# Designing a minibinder against a YubB domain

The target is a YubB ferredoxin-like domain-containing protein from Deinococcus.

Target sequence: MTNWCQNRLEVSGPTPLLGAWRAAQQGASPGQVGGRSQALSFHAQLPAPPDAPGPHRARRSSDETQRLGLLLTGHADPTPDLPLDSVSWRILHWGCSGDAAHVTLTSLPERLTLEFLTPWGPPLAWLQAVATAWPALGFELRGIEPGNELYVHVRILNGRVQHSEERAPTGQELLEWGYEPDDA

Starting binder: SEEDLYLFIVVPKNGKVVGGPVEISEDDSPEELEKKIYEYLLSKGMSEKEAKRYAQQMVDIYIKYLNQ

This is the structural model for those sequences.
């Protein structure tokens, strides 16, 4: 059973650049039946490979297992040759196992607000990649998943993290995000 | 003959990978798998809170690969 994280992403900056950014993030979410275009798809900026079985479950020799462990823990270069299935790839590159769902966009002249769901947690790897690619825009993400007592707040400016916080949500935050504080 | 069964997990933390091969059995229940992943993550230095969260997540994500 998937715990859904609610996310609110605010993107700020010059109106023409926000328009370009908005257009770049639009797209269909592959793997969903009827894959309709949505205002935000992580796949649009960071396309995931097709889903396929990978080395994540296998009978292996001891040497092969040790080498793969070293690659994943950073004792060897983990990037160019790591044989990842699509789910593991999304976890590494987006920070969550699935694309944005139930996306809502609100547009103001110098601010976009995107609200969306992600499985288990916020897409912090995707956010950093996007912020690095678009350094003239400001990004602020808030994410909440009460089942794991998770509240995340990240602000990135000029491609650099200005604030990063992870803690349990307060009772006030639970109410603001539509949860009952006593209904876990 | 000298091969064991592994579930290979990936947990992103602060832009780094925490994870690796978790030894499993073909007959593991979701609960047994969750416990094995939890203890593995603790052994890699995760707090109890984080290890619990990610073990639940990993079981949810990877359960289909256990039934191949």
């Amino acid at each position: 059973m998937t715990n859904w994280c609610q996310n609110r992403l605010e993107v700020s900056g010059p109106t023409p650049l926000l328009g370009a950014w908005r257009a770049a993030q639009q797209g269909a979410s592959p793997g969903q039946v009827g894959g309709r275009s949505q205002a935000l798809s992580f796949h649009a900026q960071l396309p995931a490979p097709p889903d396929a079985p990978g080395p994540h479950r296998a009978r292996r020799s001891s040497d092969e297992t040790q080498r793969l462990g070293l690659l994943l823990t950073g004792h060897a270069d983990p990037t160019p040759d790591l044989p990842l299935d699509s789910v593991s790839w999304r976890i590494l590159h987006w920070g969550c196992s699935g694309d944005a769902a139930h996306v809502t966009l609100t547009s103001l002249p110098e601010r976009l607000t995107l609200e969306f769901l992600t499985p288990w947690g916020p897409p912090l790897a995707w956010l950093q990649a996007v912020a690095t690619a678009w350094p003239a825009l400001g990004f602020e993400l808030r994410g909440i998943e009460p089942g794991n007592e998770l509240y995340v707040h990240v602000r990135i400016l000029n491609g650099r993290v200005q604030h990063s916080e992870e803690r349990a949500p307060t009772g006030q935050e639970l109410l603001e995000w539509g949860y009952e504080p006593d209904d876990a | 003959s000298e091969e064991d069964l592994y579930l290979f997990i990936v947990v992103p933390k602060n832009g780094k990978v925490v994870g690796g091969p978790v030894e499993i059995s073909e007959d593991d229940s979701p609960e047994e798998l969750e416990k094995k992943i939890y203890e593995y993550l603790l052994s890699k230095g995760m707090s109890e809170k984080e290890a619990k969260r990610y073990a639940q997540q990993m079981v949810d994500i990877y359960i289909k690969y256990l039934n191949q």

All structures and binding effects described here are inferred by computation, not observed in experiments.

## The binder's second helix and opening loop

Problem: The first variant changes P to G at position 21, M to N at position 58 and I to D at position 61. In the binder's second strand, P21 rests against target T65. In its second helix, M58 grazes target I91, and I61 meets target V87 and S97. What happens?

Solution: The substitutions are predicted to destabilize the complex strongly, and no reliable binding mode emerges. Losing two hydrophobic side chains may be costly in this setting. The starting binder remains the working design, on which each variant builds until one improves on it.

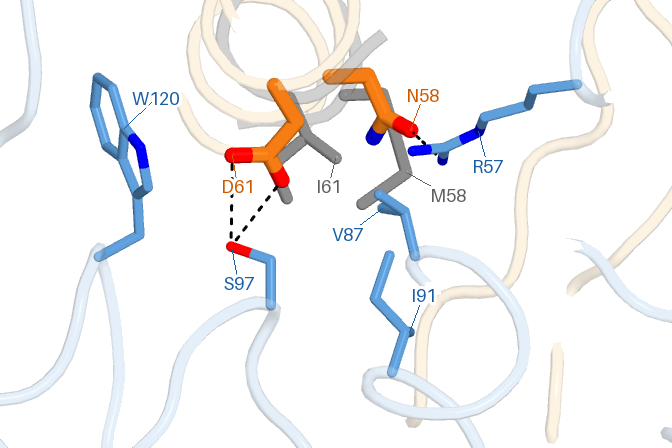
I to D at position 61 and M to N at position 58, with old side chains gray, new ones orange, and target R57, V87, I91 and S97 blue. In every panel, a dashed line is a polar contact in that particular model; only those that persist from model to model count as bonds in the text.

Problem: Binder E50 lies near target E166, another negative charge. What if E to K at position 50 accompanies M to N at position 58, beside target I91?

Solution: This pair is predicted to destabilize the complex. The binder's placement is uncertain, so contacts cannot explain why.

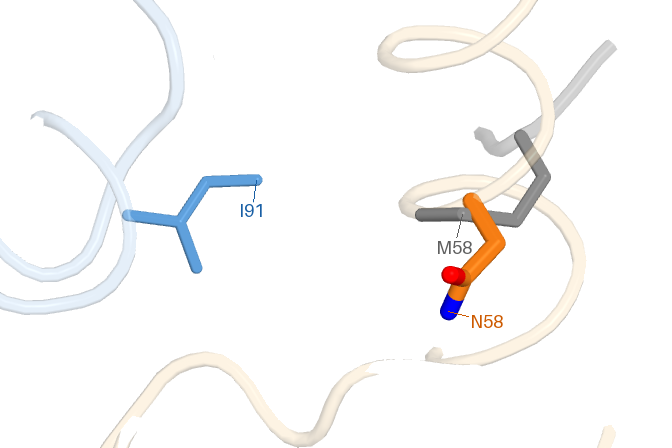
M to N at position 58, with target I91.

Problem: Binder D4 forms a backbone hydrogen bond with target R60, and binder Q57 leans on target W120. What follows from D to K at position 4 with Q to M at position 57?

Solution: Predicted stability is essentially unchanged, and neither substitution is kept. K4 retains the bond, which needs no particular side chain. M57 still meets target W120, but binder Q56 loses that contact, and binder D60 loses its hydrogen bond to target T2.

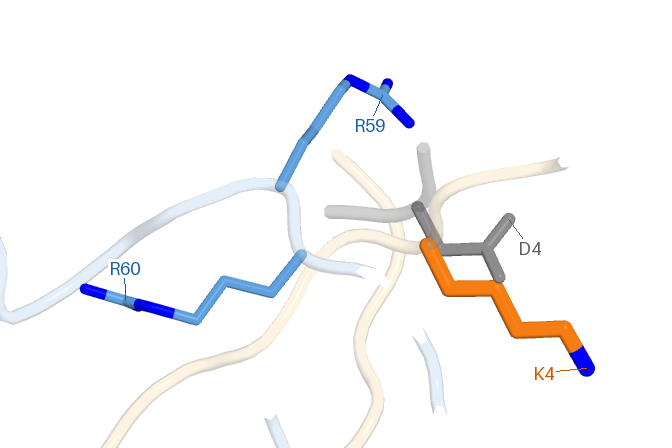
D to K at position 4, with target R59 and R60.

Problem: Binder L5 lies against target R57 and R59. Binder Y62 and Y65 both touch target H56 and hydrogen-bond to target S88 and R57, respectively. How do L to E at position 5, Y to N at position 62 and Y to R at position 65 fare?

Solution: Together they are predicted to destabilize the complex. No dependable arrangement is found, possibly because leucine and aromatic packing disappear at once.

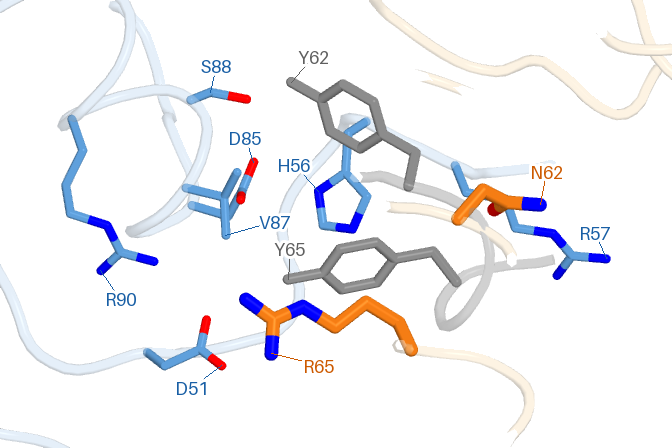
Y to R at position 65 and Y to N at position 62, overlaid on the earlier pose with target H56, R57 and S88.

Problem: Binder E2 has no lasting partner, while P21 and Q57 contact target T65 and W120, respectively. What comes of E to D at position 2, P to G at position 21 and Q to M at position 57?

Solution: This combination is predicted to stabilize the complex and becomes the working design. D2 stays free, G21 only brushes target T65, and M57 lies against target W120. Binder Y6, L7 and K16 gain contacts with target R60, P55 and G74, respectively. Glycine may let the strand settle differently, and methionine suits an aromatic neighbour, but neither effect is isolated.

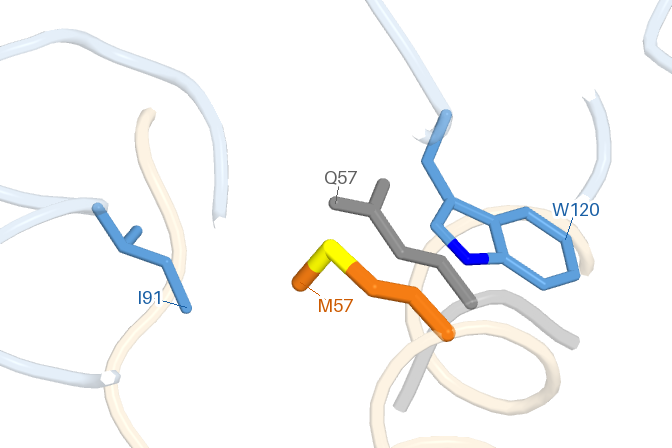
Q to M at position 57, with target I91 and W120.

Problem: Binder M57 touches target W120, and binder Y62 now touches and hydrogen-bonds to target R57. What about M to V at position 57 with Y to W at position 62?

Solution: Strong destabilization is predicted, with no trustworthy placement. Valine is shorter and less suited to helices, while tryptophan is bulkier and lacks tyrosine's hydroxyl. Either could contribute.

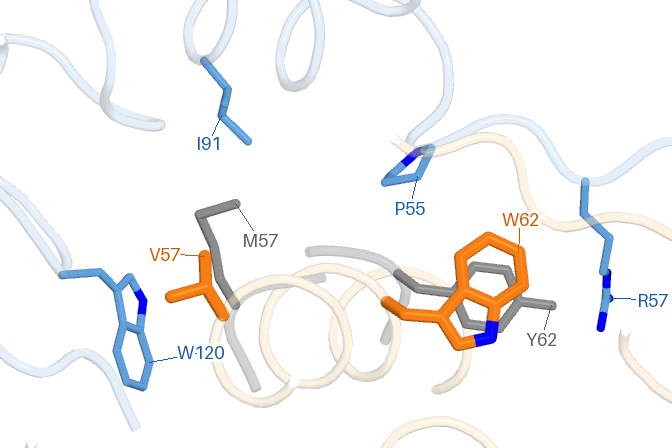
Y to W at position 62 and M to V at position 57, with target R57 and W120.

## The target's arginine-rich loop and flanking surfaces

Problem: Binder L5 contacts target A58 and R59, and binder E26 forms a salt bridge with that arginine. How does the complex respond to L to Q at position 5 and E to W at position 26?

Solution: The pair is predicted to destabilize it severely. The new contacts are uncertain, but removing both a hydrophobic contact and a charge pair plausibly loosens the hold on this loop.

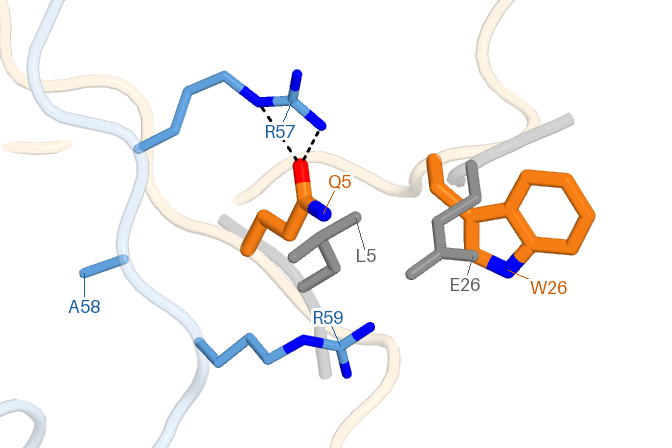
L to Q at position 5 and E to W at position 26, with target A58 and R59.

Problem: Binder V17 touches target L72 and L92 and shares a backbone hydrogen bond with target G74. Binder G20 skims target G69, and binder M46 has no steady partner. What do V to I at position 17, G to A at position 20 and M to Y at position 46 do?

Solution: They are predicted to destabilize the complex. I17 meets target I91 and L92, A20 grazes target L72, and Y46 stays free. Despite gains elsewhere, binder Y6, L7 and P12 lose contacts, suggesting that extra bulk on the second strand displaces the first.

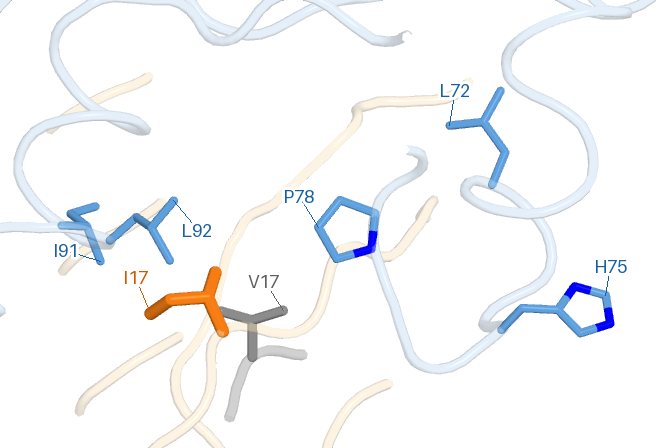
V to I at position 17, with target L72, I91 and L92.

Problem: Binder Y6 pairs its backbone with target A58 and touches target R60 and T65. Binder R53 contacts target N148 and L150 and forms a salt bridge with target E166. What results from Y to H at position 6 and R to Y at position 53?

Solution: The variant is predicted to destabilize the complex greatly, leaving its geometry unresolved. Losing the positive charge or shrinking the ring at position 6 could be responsible.

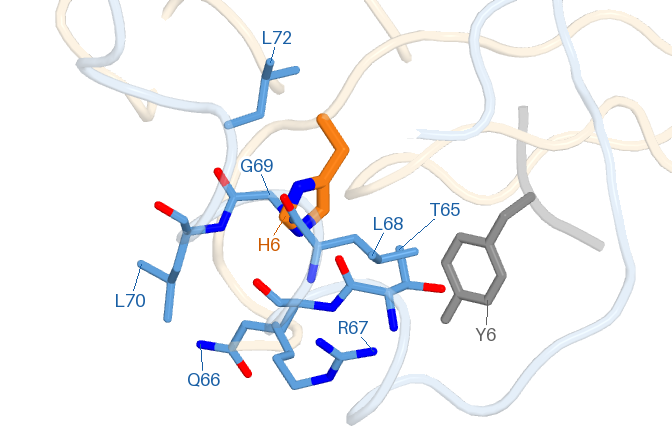
Y to H at position 6, overlaid on the earlier pose with target T65, L68 and L72.

Problem: Binder K49 forms a salt bridge with target E149, and binder M57 rests on target W120. What if K to R at position 49 joins M to Q at position 57?

Solution: Destabilization is predicted. R49 hydrogen-bonds to the backbone of target E149 and touches target R167, while Q57 keeps target W120 and bonds to target S97. These gains may not repay the lost salt bridge and the lost bond between binder V17 and target G74.

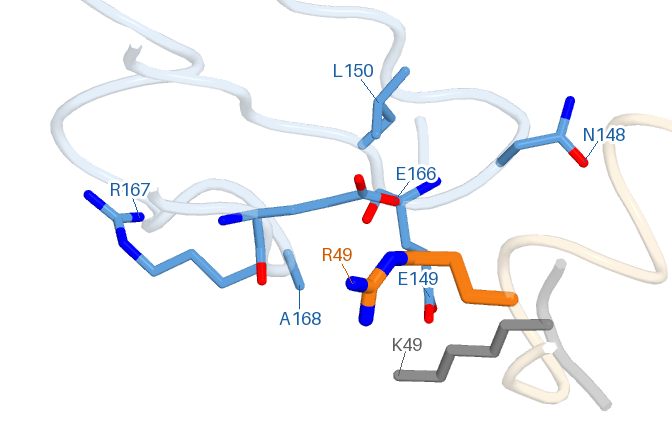
K to R at position 49, with target E149 and R167.

Problem: Binder E3 touches target R59 and R60, G21 brushes target T65, and E26 pairs with target R59. What is the effect of E to T at position 3, G to E at position 21 and E to D at position 26?

Solution: Predicted stability holds roughly level, so the working design stands. T3 meets target R60 and S61, E21 forms a salt bridge with target R60, and D26 preserves the one with target R59. Lost packing by binder L7, F8 and K16 may offset the added bridge.

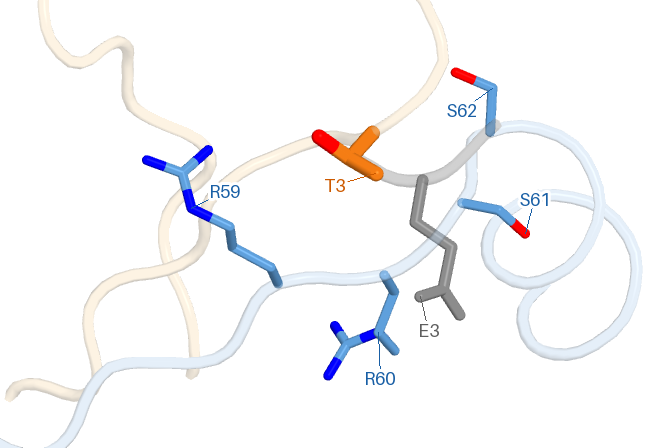
E to T at position 3, with target R59, R60 and S61.

## Around target R57, L72 and L92

Problem: Binder M58 and I61 both touch target P55, and I61 also meets target V87. What do M to N at position 58 and I to D at position 61 do here?

Solution: They are predicted to stabilize the complex strongly, and both enter the working design. The binder shifts, giving up the backbone bond between its D4 and target R60. Target R57 now forms a hydrogen bond with N58, a salt bridge with D61 and a backbone pairing with binder F8. D61 also touches target V87 and bonds to target S88. This network probably outweighs repulsion from nearby target D85.

The first variant contained both substitutions and differs from this one only in lacking D2 and M57, so their value appears to depend on the surrounding sequence.

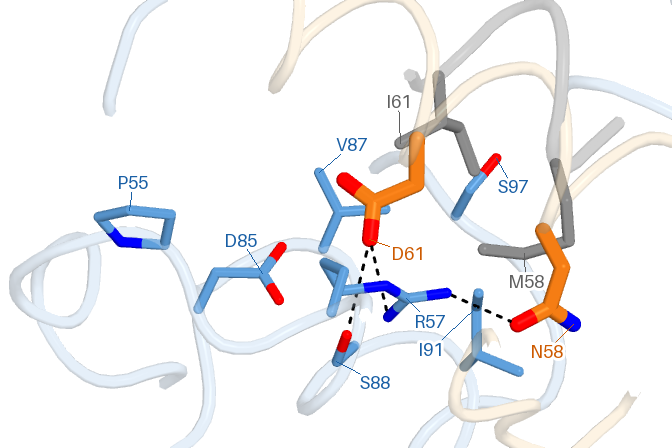
I to D at position 61 and M to N at position 58, with target R57, D85, V87 and S88.

Problem: Binder G19 lightly contacts target G69 and T73, I37 has no steady partner, and E50 remains near target E166. How do G to A at position 19, I to V at position 37 and E to K at position 50 fare?

Solution: The set is predicted to destabilize the complex sharply. A19 meets target L72, V37 remains off the interface, and K50 scarcely reaches target E166. Binder V10, P12 and K13 lose contacts with target I91, G95 and L92, respectively. The charge reversal yields no salt bridge, and the smaller V37 might disturb the binder's own packing.

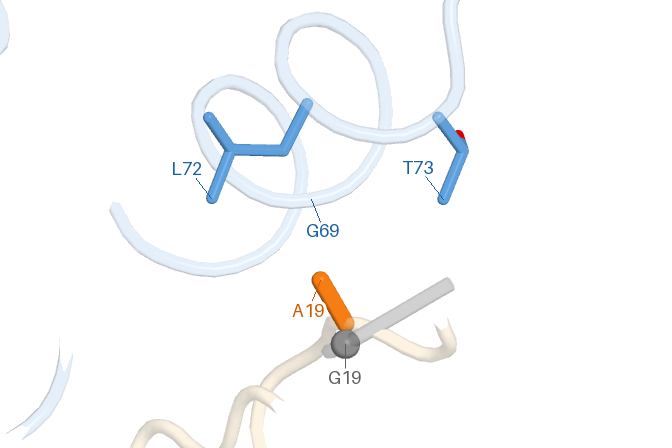
G to A at position 19, with target G69, L72 and T73.

Problem: Binder V10 nestles against target S88, I91 and L92, N14 has no lasting contact, and Y62 touches target A58. What follows from V to L at position 10, N to Q at position 14 and Y to E at position 62?

Solution: A large destabilization is predicted, without a credible binding mode. Leucine may crowd the target helix, or losing the tyrosine may matter, since every variant replacing it fares worse.

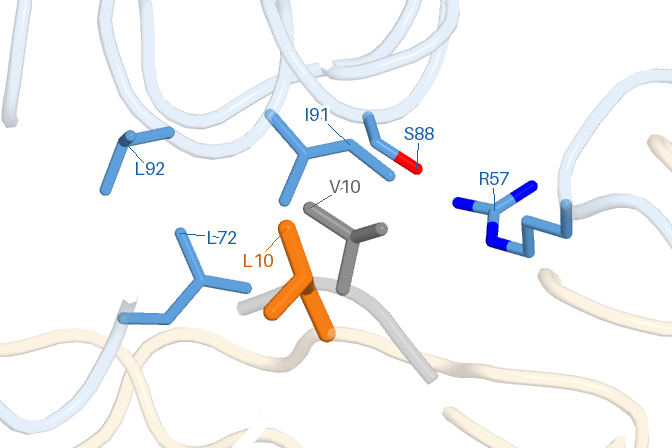
V to L at position 10, with target S88, I91 and L92.

Problem: Binder G19 grazes target G69 and T73, while binder S25 and Y40 lack steady target contacts. What happens with G to A at position 19, S to E at position 25 and Y to F at position 40?

Solution: This variant is predicted to stabilize the complex and becomes the working design. A19 rests against target L72, and its backbone hydrogen-bonds to target T73. Binder V10 moves onto target L84, and binder P12 onto target I91 and L92. E25 and F40 stay off the interface. Alanine also appeared in a much poorer variant, so it cannot take sole credit.

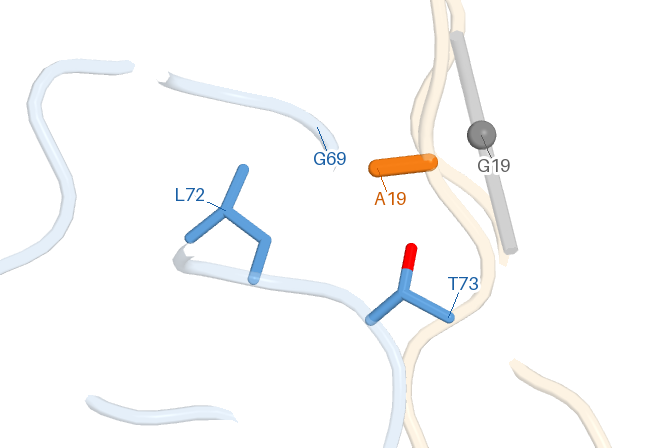
G to A at position 19, alongside target G69, L72 and T73.

## The whole interface

The best design carries D2, A19, G21, E25, F40, M57, N58 and D61, which together are predicted to stabilize the complex greatly relative to the start.

Final binder: SDEDLYLFIVVPKNGKVVAGGVEIEEDDSPEELEKKIYEFLLSKGMSEKEAKRYAQMNVDDYIKYLNQ

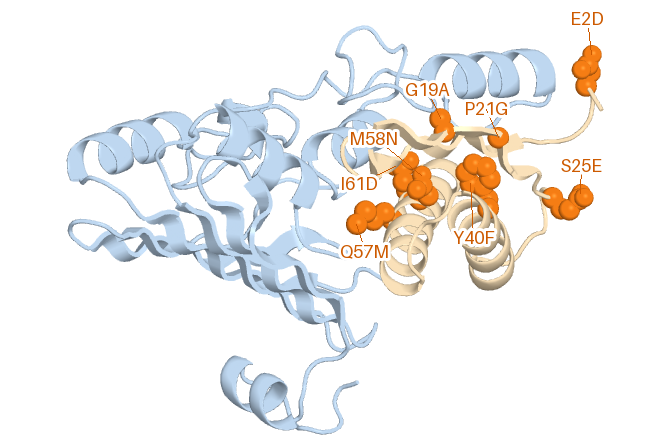
The final complex, with the target pale blue, the binder pale orange and side chains that differ from the start as orange spheres.

The predictions favor polar partners for target R57: asparagine at binder position 58 and aspartate at 61, in a design whose M57 lies against target I91 and W120. They also favor aromatic residues at binder positions 6 and 8, whose backbones pair with the target's arginine-rich loop. Compact nonpolar residues at positions 10, 12, 17 and 19 suit the surface around target L72, I91 and L92. An acid at position 26 and arginine at 53 complement target R60 and E166.

The predictions discourage polar replacements for binder L5, replacing binder Y6, R53, M57 or Y62, enlarging binder V10 or V17, tryptophan at position 26 and lysine at 50. Each caution comes from combined substitutions, so it may not hold in another sequence background.